# Fitting a minibinder to a helical face of a Frankiaceae pyrophosphorylase

How does a small protein cover an oily surface that is interrupted by polar groups? This site on a Frankiaceae pyrophosphorylase posed that problem. Its helices displayed leucines and aromatic rings, which favor burial, beside histidine, glutamate and arginine, which need water or a polar partner.

Target sequence: MTLSSDVTVRSTPQAVAAISDLASIVNGPLLTHFDELRSTARTLTDPESWDGRGATEFRTTVWPGYERTLTELHARLDQLRTRLAEIQSEIQSAG

Starting binder, 65 residues: SIELFRRVVEEGRRAARRGVSMPALVEEAGEAFRRARASGDPEEIARAITVFLALFKVLLEVSAS

Folding the sequences together gives this model.
């Protein structure tokens, strides 16, 4: 038996599986919910789509308070997706 | 509100330290948001958006660290 590859980077099967599971969730269900939330908030801030006292409060007070947070989270989600793809590519190349 | 957001972030961080699945919590918050949208109630919608954003923030924190 030969173990001449002991200089190989240590990527345990558990770590590889965890990265794959996170990537699957981030690239699928969570991205979908995040995108739907953003799209729905655009609809709810449009008085042609939803109007009334509650809609006005959301549009003028609630949503503007959260919009910067949503933008930051969208950017962080994109960075995480890019980082996961890089890690997976590095694992594939080392293999 | 801002105080709800902060409280959910703190609670989410504690749950993450206990090993609770943050992706599952965010998915549940996304489904609650869909139900709130169907209700047309701005208070339900505002709460659901707040909870989703707070838990999503926690998910991204634990995934980035």
């Amino acid at each position: 038996m030969t173990l001449s590859s002991d200089v190989t980077v240590r990527s345990t099967p558990q770590a590889v599986a965890a990265i794959s599971d996170l990537a699957s969730i981030v690239n699928g269900p969570l991205l979908t919910h995040f995108d739907e939330l953003r799209s729905t908030a655009r609809t709810l801030t449009d008085p042609e789509s939803w109007d009334g006292r509650g809609a006005t409060e959301f549009r003028t007070t609630v949503w503007p308070g959260y919009e910067r947070t949503l933008t930051e989270l969208h950017a962080r989600l994109d960075q995480l997706r890019t980082r996961l793809a890089e890690i997976q590519s590095e694992i594939q190349s080392a293999g | 509100s801002i105080e709800l957001f902060r409280r959910v972030v703190e609670e989410g961080r504690r749950a993450a330290r206990r090993g609770v699945s943050m992706p599952a919590l965010v998915e549940e918050a996304g489904e609650a948001f869909r139900r709130a949208r169907a209700s047309g109630d701005p208070e339900e919608i505002a709460r659901a958006i707040t909870v989703f954003l707070a838990l999503f923030k926690v998910l991204l924190e634990v995934s980035a660290s």

Every structure here was predicted by computer, and every outcome was calculated from the modelled interface rather than measured. Each design carried one or more swaps and was compared with the incumbent, the best design so far.

## Glu27→Asp, Gly30→Pro and Ala46→Asp

I'd call Glu27→Asp, Gly30→Pro and Ala46→Asp a heavy loser for predicted binding. The original residues had only grazed the target, and the variant could not be placed reliably. Proline may have disrupted the binder's second helix, or Asp46 may have brought charge too near the target's aromatic rings.

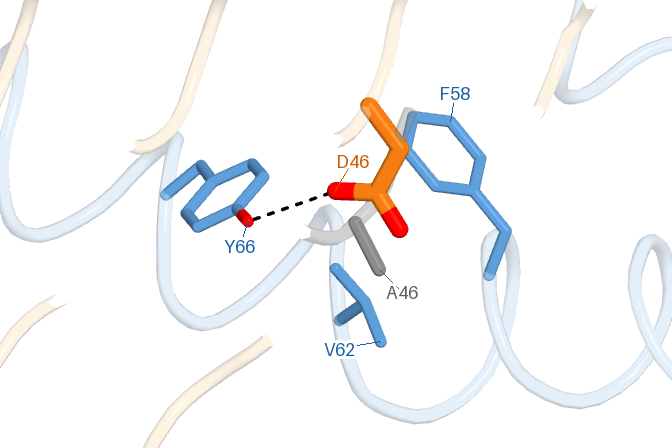
Ala46→Asp near target Phe58, Val62 and Tyr66, with the old side chain gray, the new one orange and target residues blue. In every panel, a dashed line is a polar contact in that particular model; the description keeps to bonds found in a majority of the models.

## Ser63→Leu

Predicted binding after Ser63→Leu: about the same. Near the end of the binder's third helix, leucine kept serine's contact with target Leu80 and also reached Leu22. The extra contact brought no clear benefit, so serine stayed.

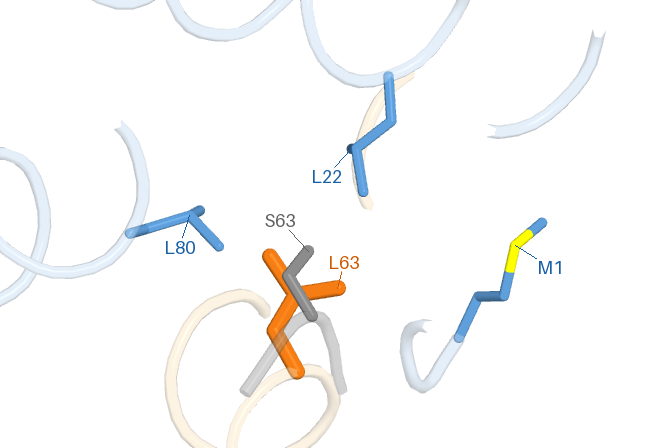
Ser63→Leu with target Met1, Leu22 and Leu80.

## Ile45→Thr, Phe52→Tyr and Leu60→Thr

Let's talk about Ile45→Thr, Phe52→Tyr and Leu60→Thr. Together they left modelled binding essentially unchanged. Tyr52 added a hydrogen bond to the backbone of target Leu30, and Thr45 still met target Leu44, but Thr60 lost target Leu80. Gains and losses may have cancelled, and the start remained the incumbent.

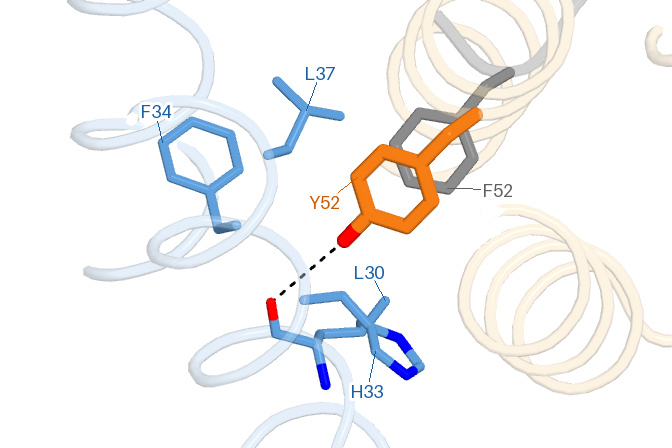
Phe52→Tyr with target Leu30, His33, Phe34 and Leu37.

## Ala46→Val

I'd call Ala46→Val a big winner for predicted binding. Alanine, in the third helix, had merely brushed target Tyr66, whereas valine nestled against target Trp50 and Phe58. Its branched, nonpolar side chain probably filled space beside those rings that a lone methyl group left empty. This design became the incumbent.

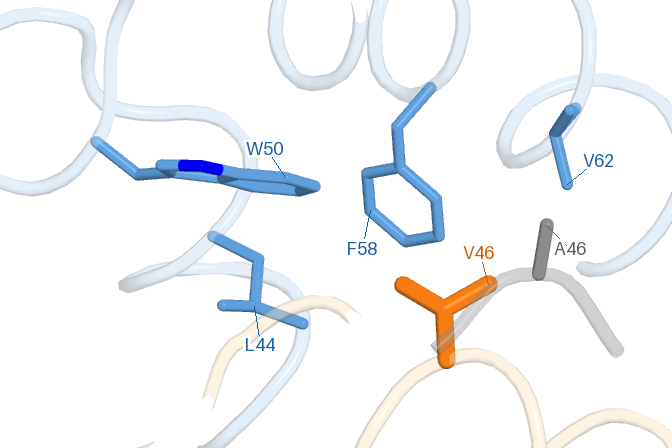
Ala46→Val with target Leu44, Trp50, Phe58 and Val62.

## Arg34→Gly, Pro42→Ile and Glu61→Arg

Computed binding after Arg34→Gly, Pro42→Ile and Glu61→Arg: greatly reduced. Arg34 had formed a salt bridge with target Glu36, Pro42 had rested on target Leu44 and Trp50, and Glu61 had lacked a steady partner. No dependable complex emerged. Glycine may have loosened the second helix, or losing proline may have altered the start of the third.

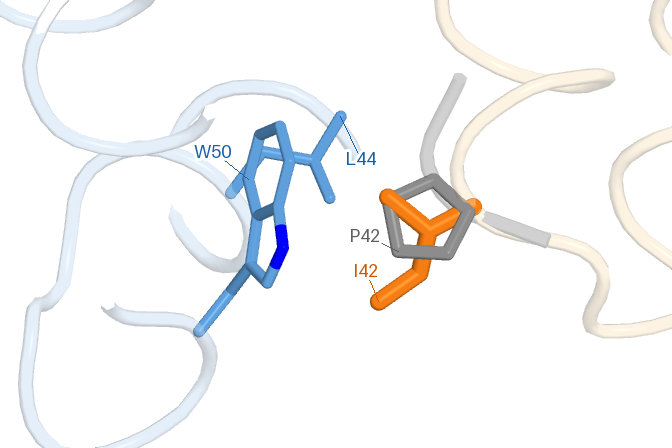
Pro42→Ile with target Leu44 and Trp50.

## Phe52→Tyr and Phe56→Ile

Consider Phe52→Tyr with Phe56→Ile. The pair made little difference to predicted binding and was not kept. Tyrosine hydrogen-bonded to target His33 and Glu36, while the smaller isoleucine retained target Leu30 and Phe34 but gave up Leu73 and Leu77. Polar gains perhaps offset lost packing.

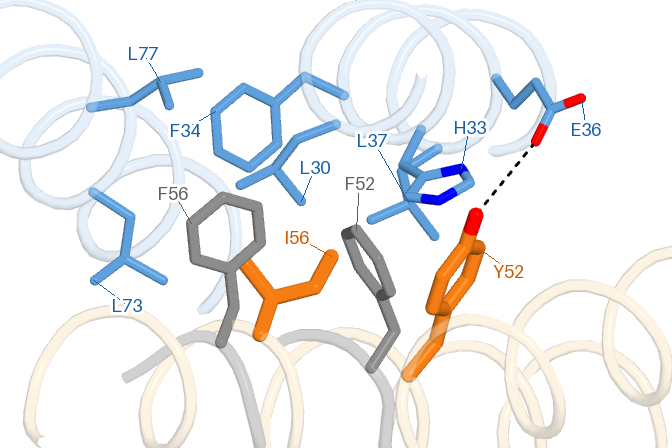
Phe56→Ile and Phe52→Tyr with target Leu30, His33, Phe34, Glu36 and Leu73.

## Arg37→Leu and Pro42→Val

I'd call Arg37→Leu with Pro42→Val a severe loser for modelled binding. The swaps removed an arginine that had hydrogen-bonded to target Thr40 and the proline beside target Trp50, and the binder's placement became uncertain. Proline had again been replaced in a poor design, though not on its own.

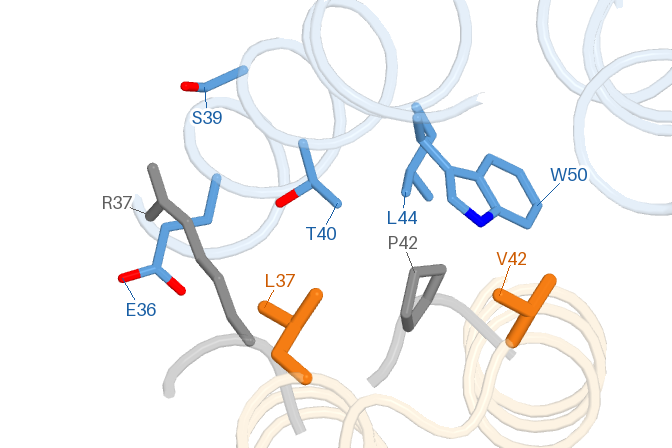
Pro42→Val and Arg37→Leu with target Glu36, Thr40, Leu44 and Trp50.

## Glu31→Thr

Expected binding after Glu31→Thr: essentially unchanged. Both side chains only skimmed target His33 from the second helix, suggesting that this position contributed little. The incumbent stood.

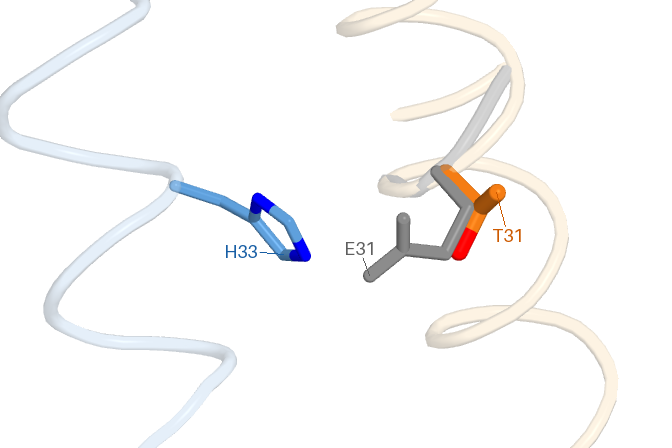
Glu31→Thr beside target His33.

## Pro23→Arg, Phe52→Tyr and Ala64→Thr

Let's turn to Pro23→Arg, Phe52→Tyr and Ala64→Thr. They hardly moved predicted binding and were set aside. Arg23 traded packing on target Leu22 for a salt bridge to Asp21, while Tyr52 and Thr64 hydrogen-bonded to the target's Leu30 backbone and Arg76, respectively. Such bonds may barely repay the cost of displacing water.

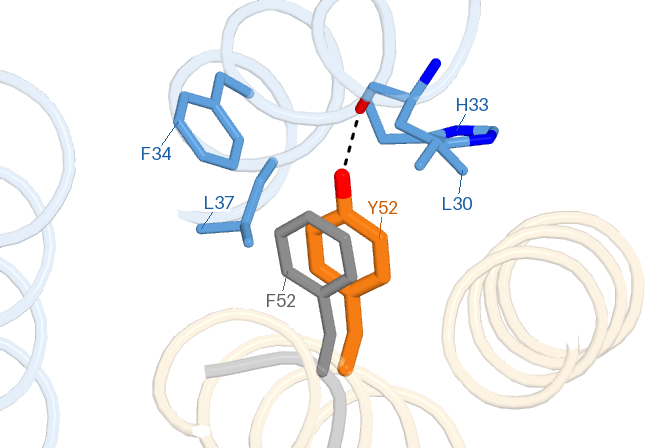
Phe52→Tyr amid target Leu30, His33, Phe34 and Leu37.

## Ser1→Met, Glu27→Asn and Arg34→Asn

I'd call Ser1→Met, Glu27→Asn and Arg34→Asn a loser for computed binding. Met1 lost serine's backbone hydrogen bond to target Tyr66, and Asn34 reduced the salt bridge with target Glu36 to a hydrogen bond. A new bond from Asn27 to target His33 apparently did not compensate.

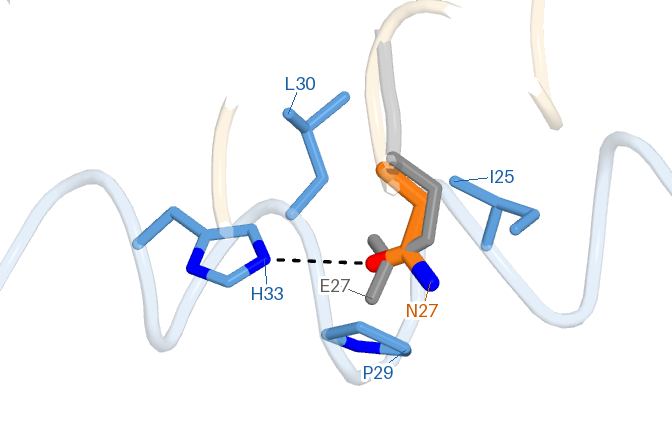
Glu27→Asn with target Ile25, Pro29, Leu30 and His33.

## Leu60→Thr

Predicted binding after Leu60→Thr: about level. Threonine touched target Leu73 and Arg76 as leucine had, so this third-helix position seemed to tolerate a smaller, more polar residue. Leucine stayed.

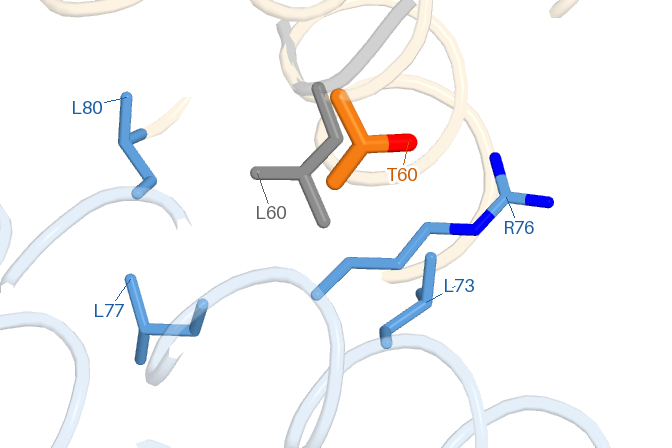
Leu60→Thr with target Leu73, Arg76, Leu77 and Leu80.

## Ile45→Leu, Leu53→Ala and Leu59→Gly

Take Ile45→Leu, Leu53→Ala and Leu59→Gly. They hurt predicted binding badly, leaving no trustworthy arrangement of the two proteins. Leu53 had lain against target Leu37, Tyr66 and Leu70, so alanine plausibly left a central cavity. Glycine in the helix, or a changed fit against target Leu44 at binder position 45, could also have contributed.

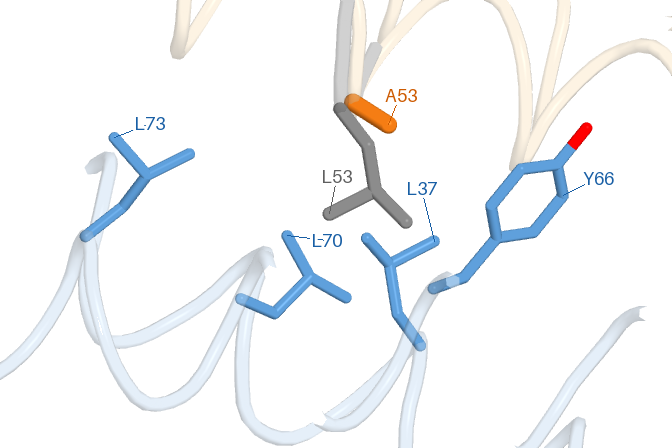
Leu53→Ala with target Leu37, Tyr66, Leu70 and Leu73.

## Ala24→Asn, Arg34→Asp and Phe56→Ile

I'd call Ala24→Asn, Arg34→Asp and Phe56→Ile a winner for modelled binding. Position 24 had no lasting target contact before or after. Asp34 hydrogen-bonded to target His33, which binder Gly30 and Phe33 now also engaged. Ile56 kept target Leu30, Phe34 and Leu73 but lost Leu77.

Aspartate also replaced the salt bridge to target Glu36 with a nearby like charge. A better fit around the histidine may have outweighed that repulsion, although no swap was isolated. All three entered the incumbent.

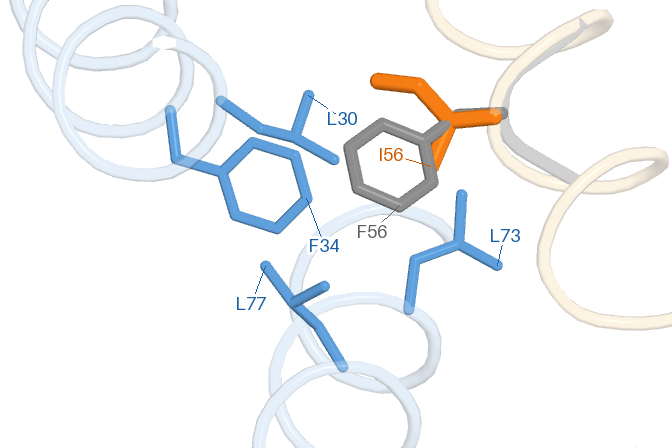
Phe56→Ile with target Leu30, Phe34, Leu73 and Leu77.

## Ser1→Tyr

Computed binding after Ser1→Tyr: sharply reduced. At the binder's amino terminus, tyrosine preserved both the packing against target Val62 and the backbone hydrogen bond to Tyr66. The contacts did not explain the loss.

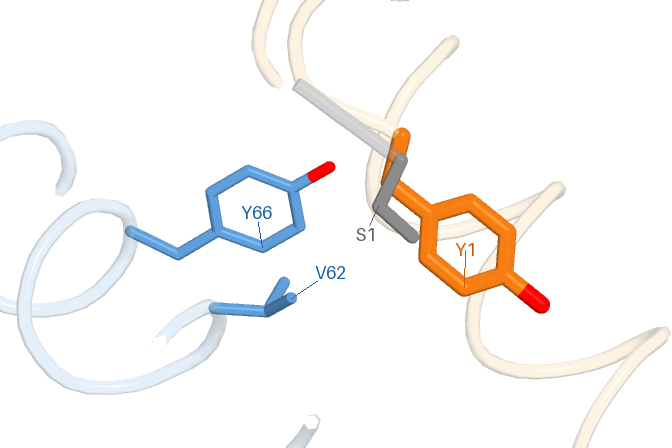
Ser1→Tyr with target Val62 and Tyr66.

## Arg37→Tyr, Ile49→Val and Glu61→Gln

Let's talk about Arg37→Tyr, Ile49→Val and Glu61→Gln. They greatly weakened predicted binding, and no convincing complex was found. Arg37 had paired with target Glu36, Ile49 had pressed against target Leu37 and Tyr66, and Glu61 had scarcely reached target Arg76. Losing the charge pair or trimming the nonpolar contact could have been responsible.

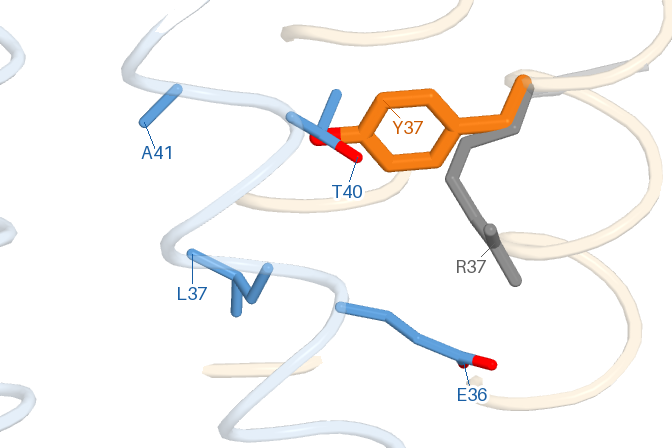
Arg37→Tyr, laid onto the earlier design's pose, with target Glu36, Leu37, Thr40 and Ala41.

## Ile49→Phe and Phe52→Tyr

I'd call Ile49→Phe with Phe52→Tyr a winner for predicted binding. Phe49 retained target Leu37 and Tyr66 and extended to Ala41 and Trp63. Tyr52 added packing against target Leu37 and a hydrogen bond to His33. Since Tyr52 had previously appeared only in neutral designs, the larger residue at 49 was a tempting explanation, but their effects were not separated. Both were carried forward.

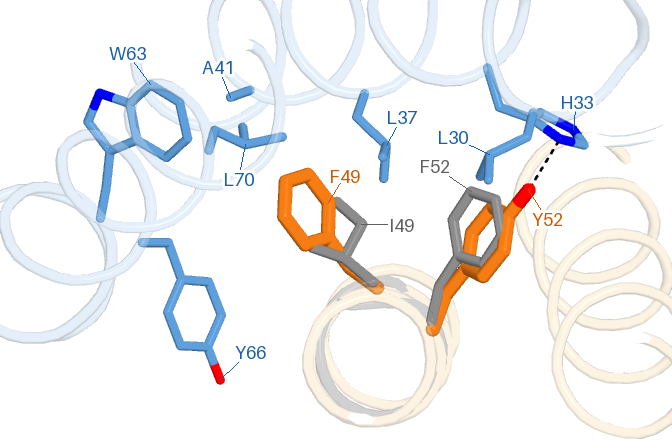
Ile49→Phe and Phe52→Tyr with target His33, Leu37, Ala41, Trp63 and Tyr66.

## Phe5→Trp, Tyr52→Asn and Glu61→Tyr

Modelled binding after Phe5→Trp, Tyr52→Asn and Glu61→Tyr: much reduced. In the first helix, Trp5 lost phenylalanine's contact with target Tyr66, and binder Ser1 also let go. Asn52 still hydrogen-bonded to target His33 but lacked the ring's packing. Tyr61 gained target Leu73 and Arg76, apparently too little to cover these losses.

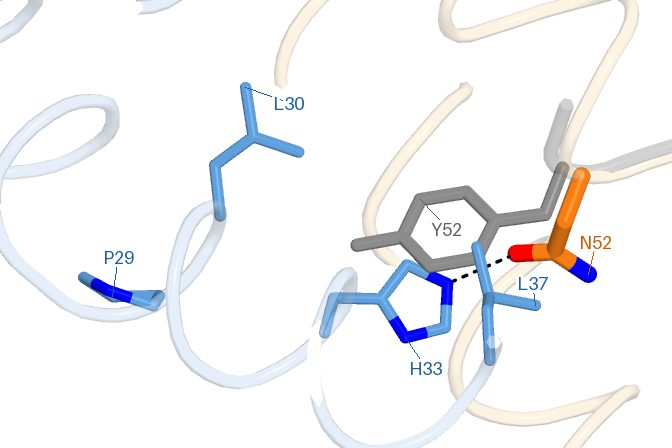
Tyr52→Asn with target Pro29, Leu30, His33 and Leu37.

## What the target wants from a binder

The best design combined Ala24→Asn, Arg34→Asp, Ala46→Val, Ile49→Phe, Phe52→Tyr and Phe56→Ile. Its interface was modelled confidently, and its predicted binding was far better than the start's.

Final sequence: SIELFRRVVEEGRRAARRGVSMPNLVEEAGEAFDRARASGDPEEIVRAFTVYLALIKVLLEVSAS

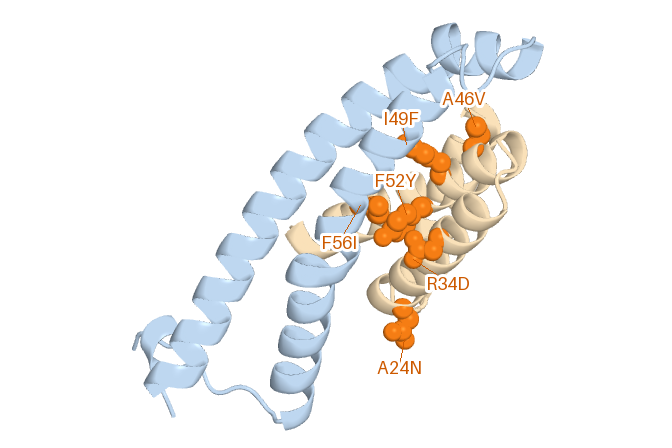
The final complex, with the target pale blue, the binder pale orange and side chains that differ from the start as orange spheres.

The predictions favored a largely nonpolar face on the binder's third helix. The clearest evidence was for a small branched residue at 46, against target Trp50 and Phe58. Alongside it sat an aromatic ring at 49 reaching target Trp63, leucine at 53 against target Tyr66 and Leu70, and a hydrophobic residue at 56 beside target Leu30 and Phe34.

Around target His33 and Glu36, the favored design mixed packing from binder Phe33 and Tyr52 with hydrogen bonds from Asp34 and Tyr52 and a salt bridge from Arg37. Single swaps at binder positions 31, 60 and 63 made little difference.

The predictions argued against a bulky residue at binder position 1. Less directly, because the swaps came in groups, they also disfavored replacing Pro42 or Arg37, putting charge at 46, shrinking 49, 52 or 53, and introducing glycine or proline within the helices.